# Side-chain changes in a minibinder against Copper resistance protein C

The target was Copper resistance protein C from Gammaproteobacteria.

Target sequence: MTASAHNVLKSSIPADGSTLERSPSELALDFNGQVRLVKLSLKRSDESIDVGFKPDLTAATSFVVPVPELASGTYSLEFSVIGEDGHTVAGHFNFGIGMPAAHAESGH

Starting binder sequence: SVKLARDLYEAQRDYAIKNPGIPSEALRRELRLLFRAYTREVLKDEPMSEKERREFLRAMFKYAIEIEKVLEELEKLQ

Backbone model:
């Protein structure tokens, strides 16, 4: 999870730093307070993945974002939100799909 | 880019349609707040040439005129 003083994201699914066996159909973002989600981008390594995102002006603490089938790899989700006072905050979290060779290696 | 401006317009239109009970003055104030914040965020985060920045701002103001037309039409339906 994130712990920075500027981070408004309380939690996400997939969790930051986690790896899933298979692609989810959607991502979930849960914030510490009411925000409006105005930017969101998903990247696999350096390749942008189009998720059809549009700014959402409905203030909420939780958002669900549909995604296409995601190939195995390491992903970064970047977002920007606007609070009720007009303040903006950007953040990100990372997750994996499948088992990268290094990550799947057992140290047993 | 012009797409980023259109994206805000569509979000504003959808928000107004979904919230027909918000008084017109309050709705306009809220949309102005979001317009300013979104514009600032895009100009801060998106790598754009001077020309692209001018095109984005021109599109933003064009769509601001369009959103006012939408609000006027919604008021007629009230």
């Amino acid at each position: 999870m994130t712990a920075s003083a500027h981070n408004v994201l309380k939690s996400s699914i997939p969790a930051d730093g986690s790896t899933l066996e298979r692609s989810p159909s959607e991502l979930a973002l849960d914030f510490n307070g009411q925000v409006r989600l105005v930017k969101l981008s998903l990247k696999r390594s350096d390749e942008s993945i189009d998720v059809g995102f549009k700014p959402d002006l409905t203030a909420a603490t939780s958002f669900v974002v549909p995604v296409p089938e995601l190939a195995s790899g390491t992903y970064s989700l970047e977002f920007s939100v606007i609070g009720e006072d007009g303040h903006t905050v950007a953040g990100h979290f990372n997750f994996g799909i499948g088992m990268p060779a290094a990550h799947a290696e057992s140290g047993h | 880019s012009v797409k980023l401006a259109r994206d805000l317009y569509e979000a504003q239109r959808d928000y107004a349609i979904k919230n027909p009970g918000i008084p017109s003055e309050a709705l306009r104030r809220e949309l102005r707040l979001l317009f300013r914040a979104y514009t600032r965020e895009v100009l801060k985060d998106e790598p754009m040439s001077e020309k692209e920045r001018r095109e984005f701002l021109r599109a933003m103001f064009k769509y601001a005129i369009e959103i006012e037309k939408v609000l006027e039409e919604l008021e007629k339906l009230q």

All structures and binding effects described here were predicted by computation, and none was measured.

## Helix 1 and the target loop around L57

The first candidate changed A to L at position 11, in the binder's first helix, and its predicted binding was far weaker than that of the starting design. A11 had nestled against the target's loop residues P55 and L57, whereas the leucine version could not be placed on the target with confidence. Alanine has only a methyl group for a side chain, so the space may have been too tight for leucine. The starting design remained the reference, the best design so far.

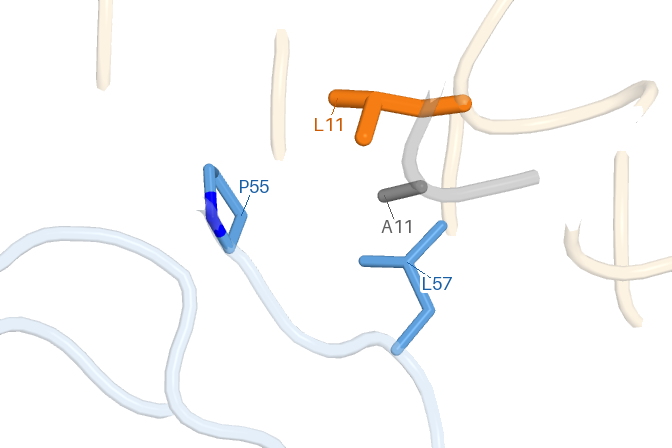
A to L at binder position 11, with the old side chain in gray, the new one in orange, and target residues P55 and L57 in blue. The close-ups each come from a single predicted structure, whose polar contacts are dashed; a bond that most other predictions lack is treated as absent in the text.

Changing Y to R at position 15, a turn further along the helix, was predicted to lower affinity sharply. The tyrosine had rested on the target's L57 and T58, and with arginine no reliable bound arrangement emerged. A flexible, charged side chain was probably a poor substitute for a ring that could cover a leucine. The change was dropped.

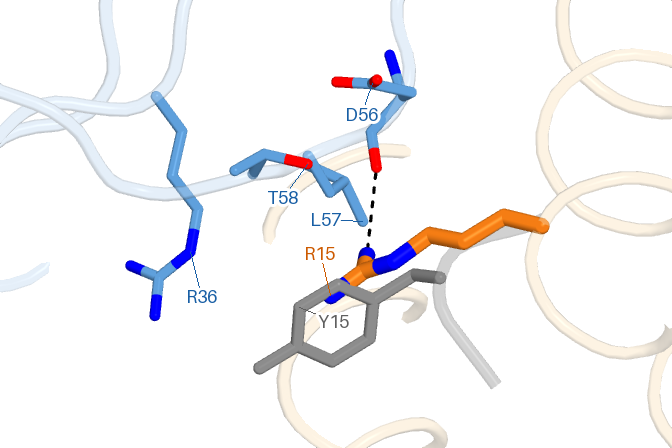
Y to R at binder position 15, with target residues R36, D56, L57 and T58.

## Helix 2 near the target's G86

For the candidate with L to M at position 33, in helix 2, expected binding was far stronger than the reference's. L33 had only grazed the target's G86, while methionine settled against it. The binder's Y38 also shifted from the target's P55 to V38. Glycine leaves the backbone of a strand exposed, and the longer, unbranched methionine plausibly reached that surface more easily. This candidate became the reference.

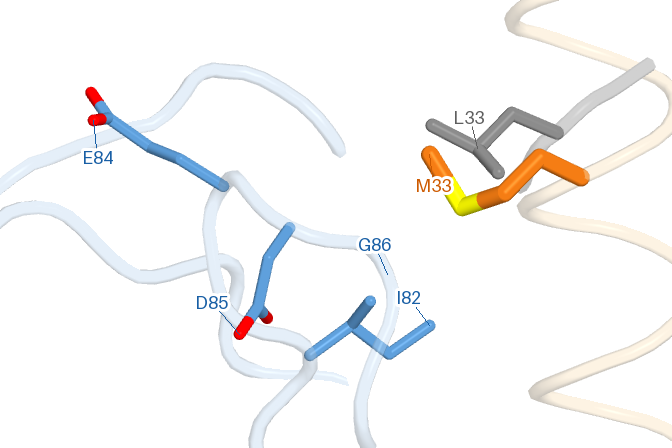
L to M at binder position 33, with target residues I82, E84, D85 and G86.

## Where the target's loop meets its strands

With D to R at position 7, in helix 1, the binder was modelled as holding the target far more loosely. D7 had lain against the target's P55, while arginine formed a salt bridge with D50 and touched G52 and K54. Elsewhere, the binder's M33, Y38 and E41 gained packing on the target's I82, P55 and K39, respectively, but its L8, Y15 and E30 lost packing on L57, T58 and R36. Reaching the new salt bridge may have pulled the binder out of a better seat, and the change was not kept.

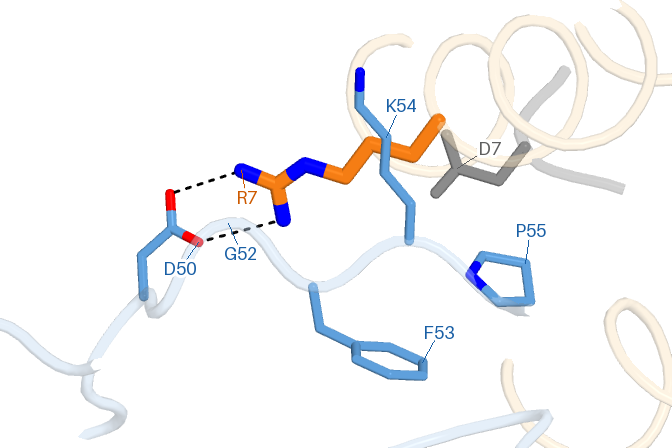
D to R at binder position 7, with target residues D50, G52, F53, K54 and P55.

The next candidate carried Y to F at position 38, in helix 2, and its predicted binding was on par with the reference's. Both rings lay against the target's V38. Phenylalanine is tyrosine without the hydroxyl, so that group appeared to contribute little here. The reference kept Y38.

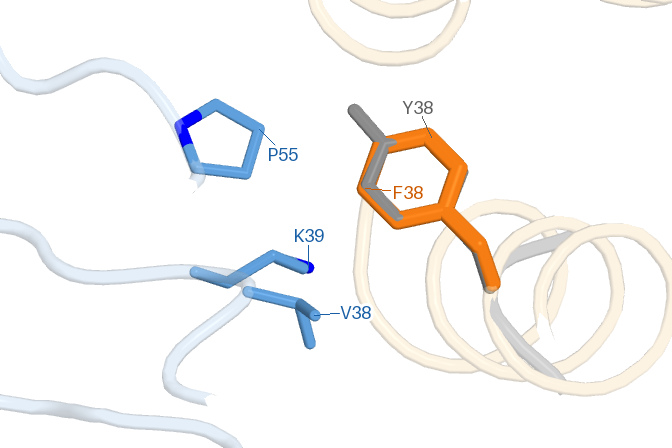
Y to F at binder position 38, with target residues V38, K39 and P55.

The change of L to M at position 34, also in helix 2, was computed to lower affinity. Either residue touched the target's R36, L57 and I82, spanning loop and strands. Around it, the binder's D7 moved from the target's P55 to K54, its Y38 picked up P55, and its E30 lost packing on R36. These contacts did not clearly explain the loss, though branched leucine may have filled the site more snugly. L34 stayed.

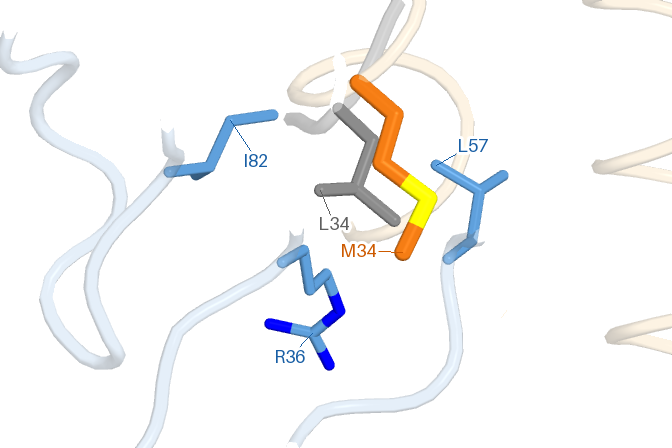
L to M at binder position 34, with target residues R36, L57 and I82.

For A to L at position 11, now tried on the reference carrying M33, expected binding was far weaker. Once again, alanine's fit against the target's P55 and L57 gave way to a complex that could not be modelled with confidence. The improvement on helix 2 had apparently made no extra room on helix 1, and A11 was retained.

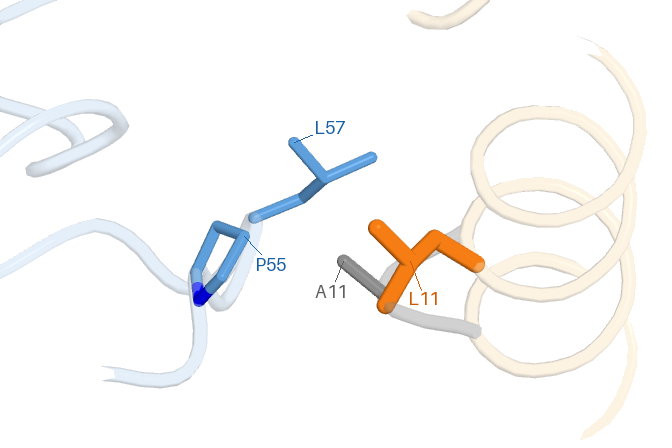
A to L at binder position 11, with target residues P55 and L57.

As for Y to L at position 38, this candidate was predicted to bind far more loosely and was set aside. Leucine still touched the target's V38 and also reached I82. On helix 1, however, the binder's D7 and L8 came away from the target's P55 and L57, and its E10 lost a salt bridge to K54. Since phenylalanine had been tolerated, an aromatic ring seemed to be what mattered, perhaps because it helped keep helix 1 in position against the loop.

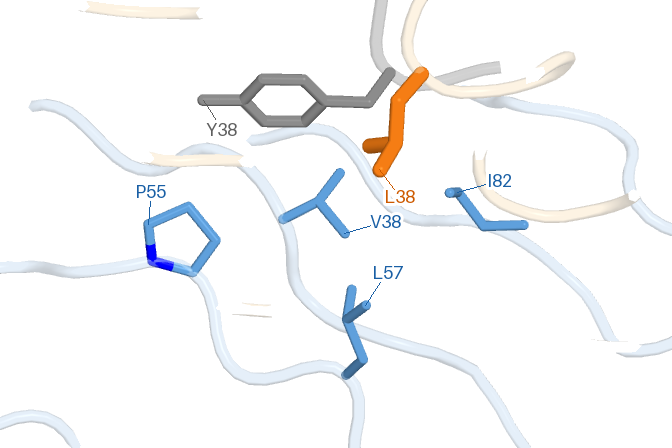
Y to L at binder position 38, with target residues V38, P55, L57 and I82.

## Around the target's L57 and R36

Another candidate changed L to F at position 8, in helix 1, and its predicted binding was stronger than the reference's. Both residues leaned on the target's L57, but the broader ring probably covered it more fully. Meanwhile, the binder's D7 moved from the target's P55 to K54, and its E10 lost the salt bridge to K54, which suggested that this charge pair was dispensable. The candidate became the reference, carrying F8 and M33.

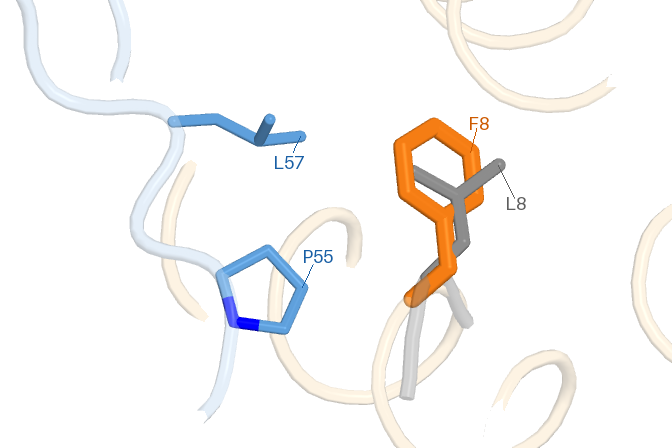
L to F at binder position 8, with target residues P55 and L57.

Changing L to D at position 34 was predicted to reduce affinity greatly. Leucine had touched the target's R36, L57 and I82, whereas aspartate formed a salt bridge with R36 and kept I82 but let go of L57. The binder's A11 also lost the target's L57, although its E10 regained the bridge to K54. Putting a carboxylate between hydrophobic side chains strips it of water, a cost the salt bridges probably could not repay. The reference was unchanged.

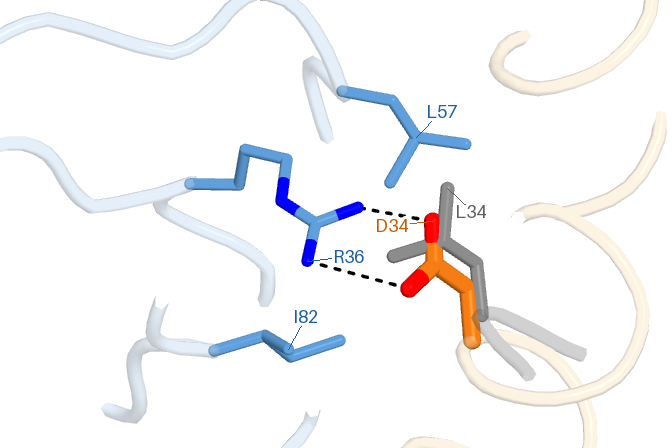
L to D at binder position 34, with target residues R36, L57 and I82.

For the candidate with A to M at position 11, expected binding was far weaker than the reference's. Methionine preserved alanine's contacts with the target's P55 and L57 and added V38, while the binder's D7 lost touch with the target's K54. Together with the leucine results, this suggested that a large side chain crowded the interface here, even when flexible enough to find an additional partner. A11 stayed.

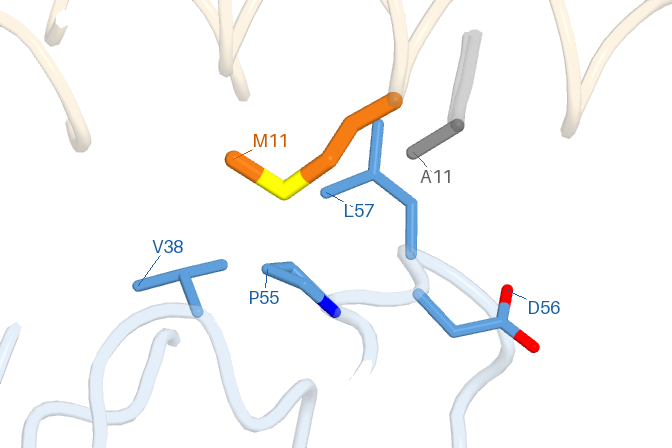
A to M at binder position 11, with target residues V38, P55, D56 and L57.

With E to W at position 30, in helix 2, the binder was modelled as binding far more loosely. Glutamate's salt bridge to the target's R36 was replaced by tryptophan lying against that arginine. On helix 1, the binder's F8 and A11 lost the target's L57, and its Y15 lost T58. Both the missing charge and the added bulk may have contributed, and this candidate could not separate them. E30 was kept.

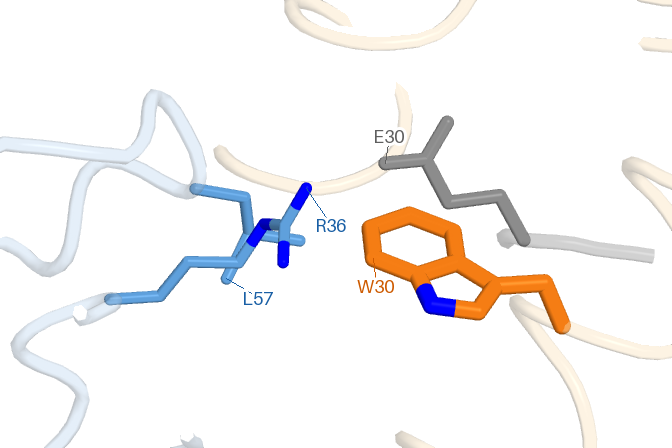
E to W at binder position 30, with target residues R36 and L57.

## The edges near the target's K39 and P55

A further candidate carried D to F at position 45, at the end of helix 2, and its predicted binding roughly matched the reference's. Aspartate had touched the target's K39 and hydrogen-bonded to S80. Phenylalanine rested on A90 instead, and the binder's D7 regained the target's P55. The aspartate's polar contact therefore seemed replaceable, but the exchange brought no clear benefit and was not carried forward.

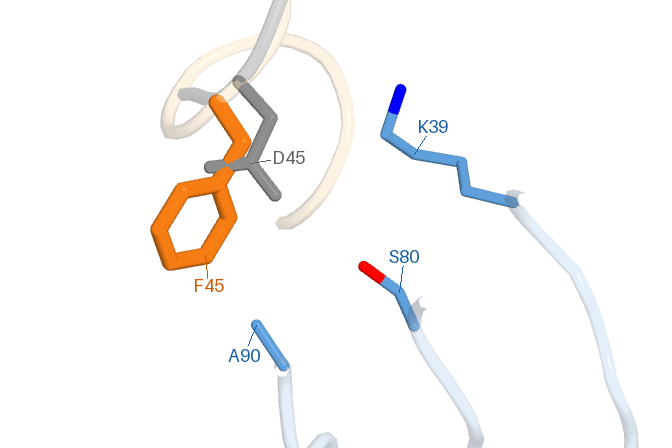
D to F at binder position 45, with target residues K39, S80 and A90.

The change of D to E at position 7 was computed to preserve affinity. Aspartate had lain against the target's K54, while glutamate, with the same charge and one more methylene group, lay against P55. Either neighbour on the loop appeared to serve about equally well, and the reference kept D7.

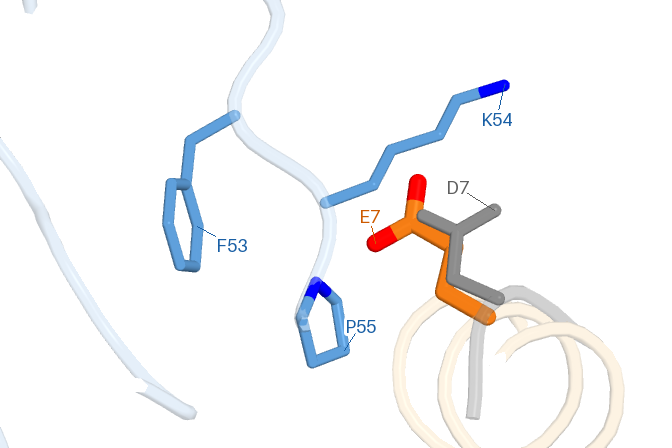
D to E at binder position 7, with target residues F53, K54 and P55.

For D to T at position 45, expected binding was stronger than the reference's. Threonine gave up aspartate's packing on the target's K39 and its hydrogen bond to S80, and only brushed those residues and A90. The binder's D7 regained the target's P55, but that had also happened with phenylalanine, so the contacts did not explain the gain. Possibly a small, neutral residue was easier to accommodate than either a charge or a large ring. This candidate became the reference, carrying F8, M33 and T45.

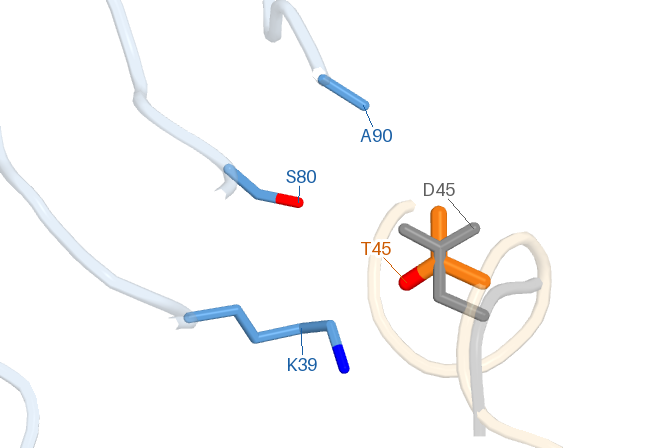
D to T at binder position 45, with target residues K39, S80 and A90.

With D to Q at position 7, the binder was predicted to hold the target about as tightly as the reference did. D7 had touched the target's K54 and P55, and glutamine touched only P55. A negative charge thus seemed unnecessary here, although the long, positive arginine had fared badly. D7 remained.

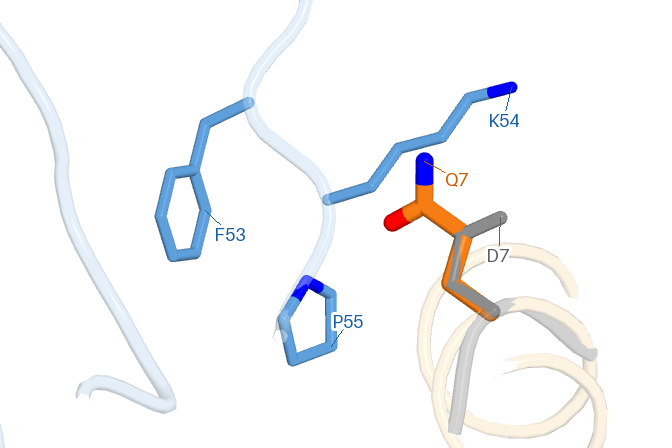
D to Q at binder position 7, with target residues F53, K54 and P55.

## Helix 3 and the middle of helix 2

The next candidate changed I to M at position 67, in helix 3, and its predicted binding was level with the reference's. Neither residue made lasting contact with the target, so exchanging one hydrophobic side chain for another presumably left the binding surface as it was. The change was not adopted.

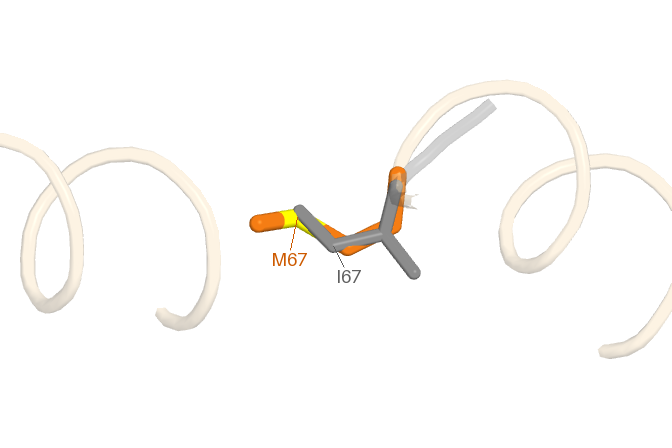
I to M at binder position 67, with no target residue near enough to be drawn.

Changing L to D at position 34, this time with T45 present, was predicted to lower affinity sharply. Aspartate again paired with the target's R36 and touched I82 while losing leucine's contact with L57. In addition, the binder's M33 and A37 came away from the target's G86 and I82. A large loss in both backgrounds supported the inference that this site needed a hydrophobic residue, and the reference stood.

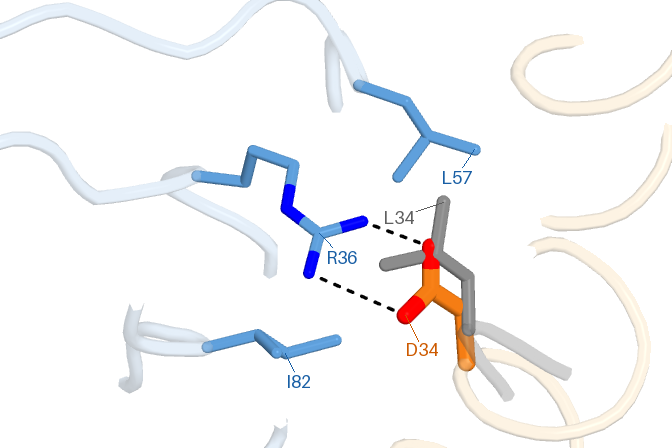
L to D at binder position 34, with target residues R36, L57 and I82.

## The interface as a whole

The best design combined L to F at position 8, L to M at position 33 and D to T at position 45. Its predicted binding was far stronger than the starting design's, and its interface was modelled with confidence.

Best binder sequence: SVKLARDFYEAQRDYAIKNPGIPSEALRRELRMLFRAYTREVLKTEPMSEKERREFLRAMFKYAIEIEKVLEELEKLQ

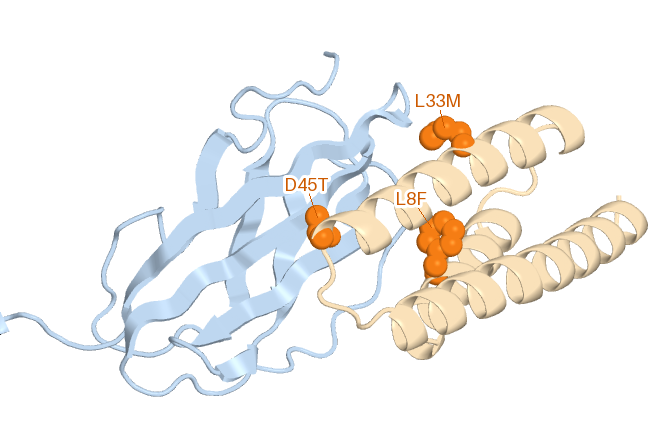
The whole final complex, with the target in pale blue, the binder in pale orange, and the side chains that differ from the start as orange spheres.

The predictions favored a binder that enclosed the target's L57 with closely fitted, mostly hydrophobic side chains. On helix 1, that meant phenylalanine at position 8, a small alanine at 11 and tyrosine at 15. On helix 2, they favored methionine at 33 against the target's G86, leucine at 34 among R36, L57 and I82, and an aromatic ring at 38 over V38.

Polar contacts bordered this patch. Glutamate at binder position 30, paired with the target's R36, was strongly preferred to tryptophan. The binder's E41 hydrogen-bonded to the target's S80 and T88, and its E46 formed a salt bridge with K39, though neither position was varied. Threonine did best of the residues tried at position 45, while position 7 accepted aspartate, glutamate or glutamine.

The predictions disfavored bulk at position 11, arginine at 7 or 15, leucine in place of the ring at 38, and aspartate or, less severely, methionine at 34. An added contact or salt bridge was not enough to improve predicted binding when the fit around the target's L57 was disturbed.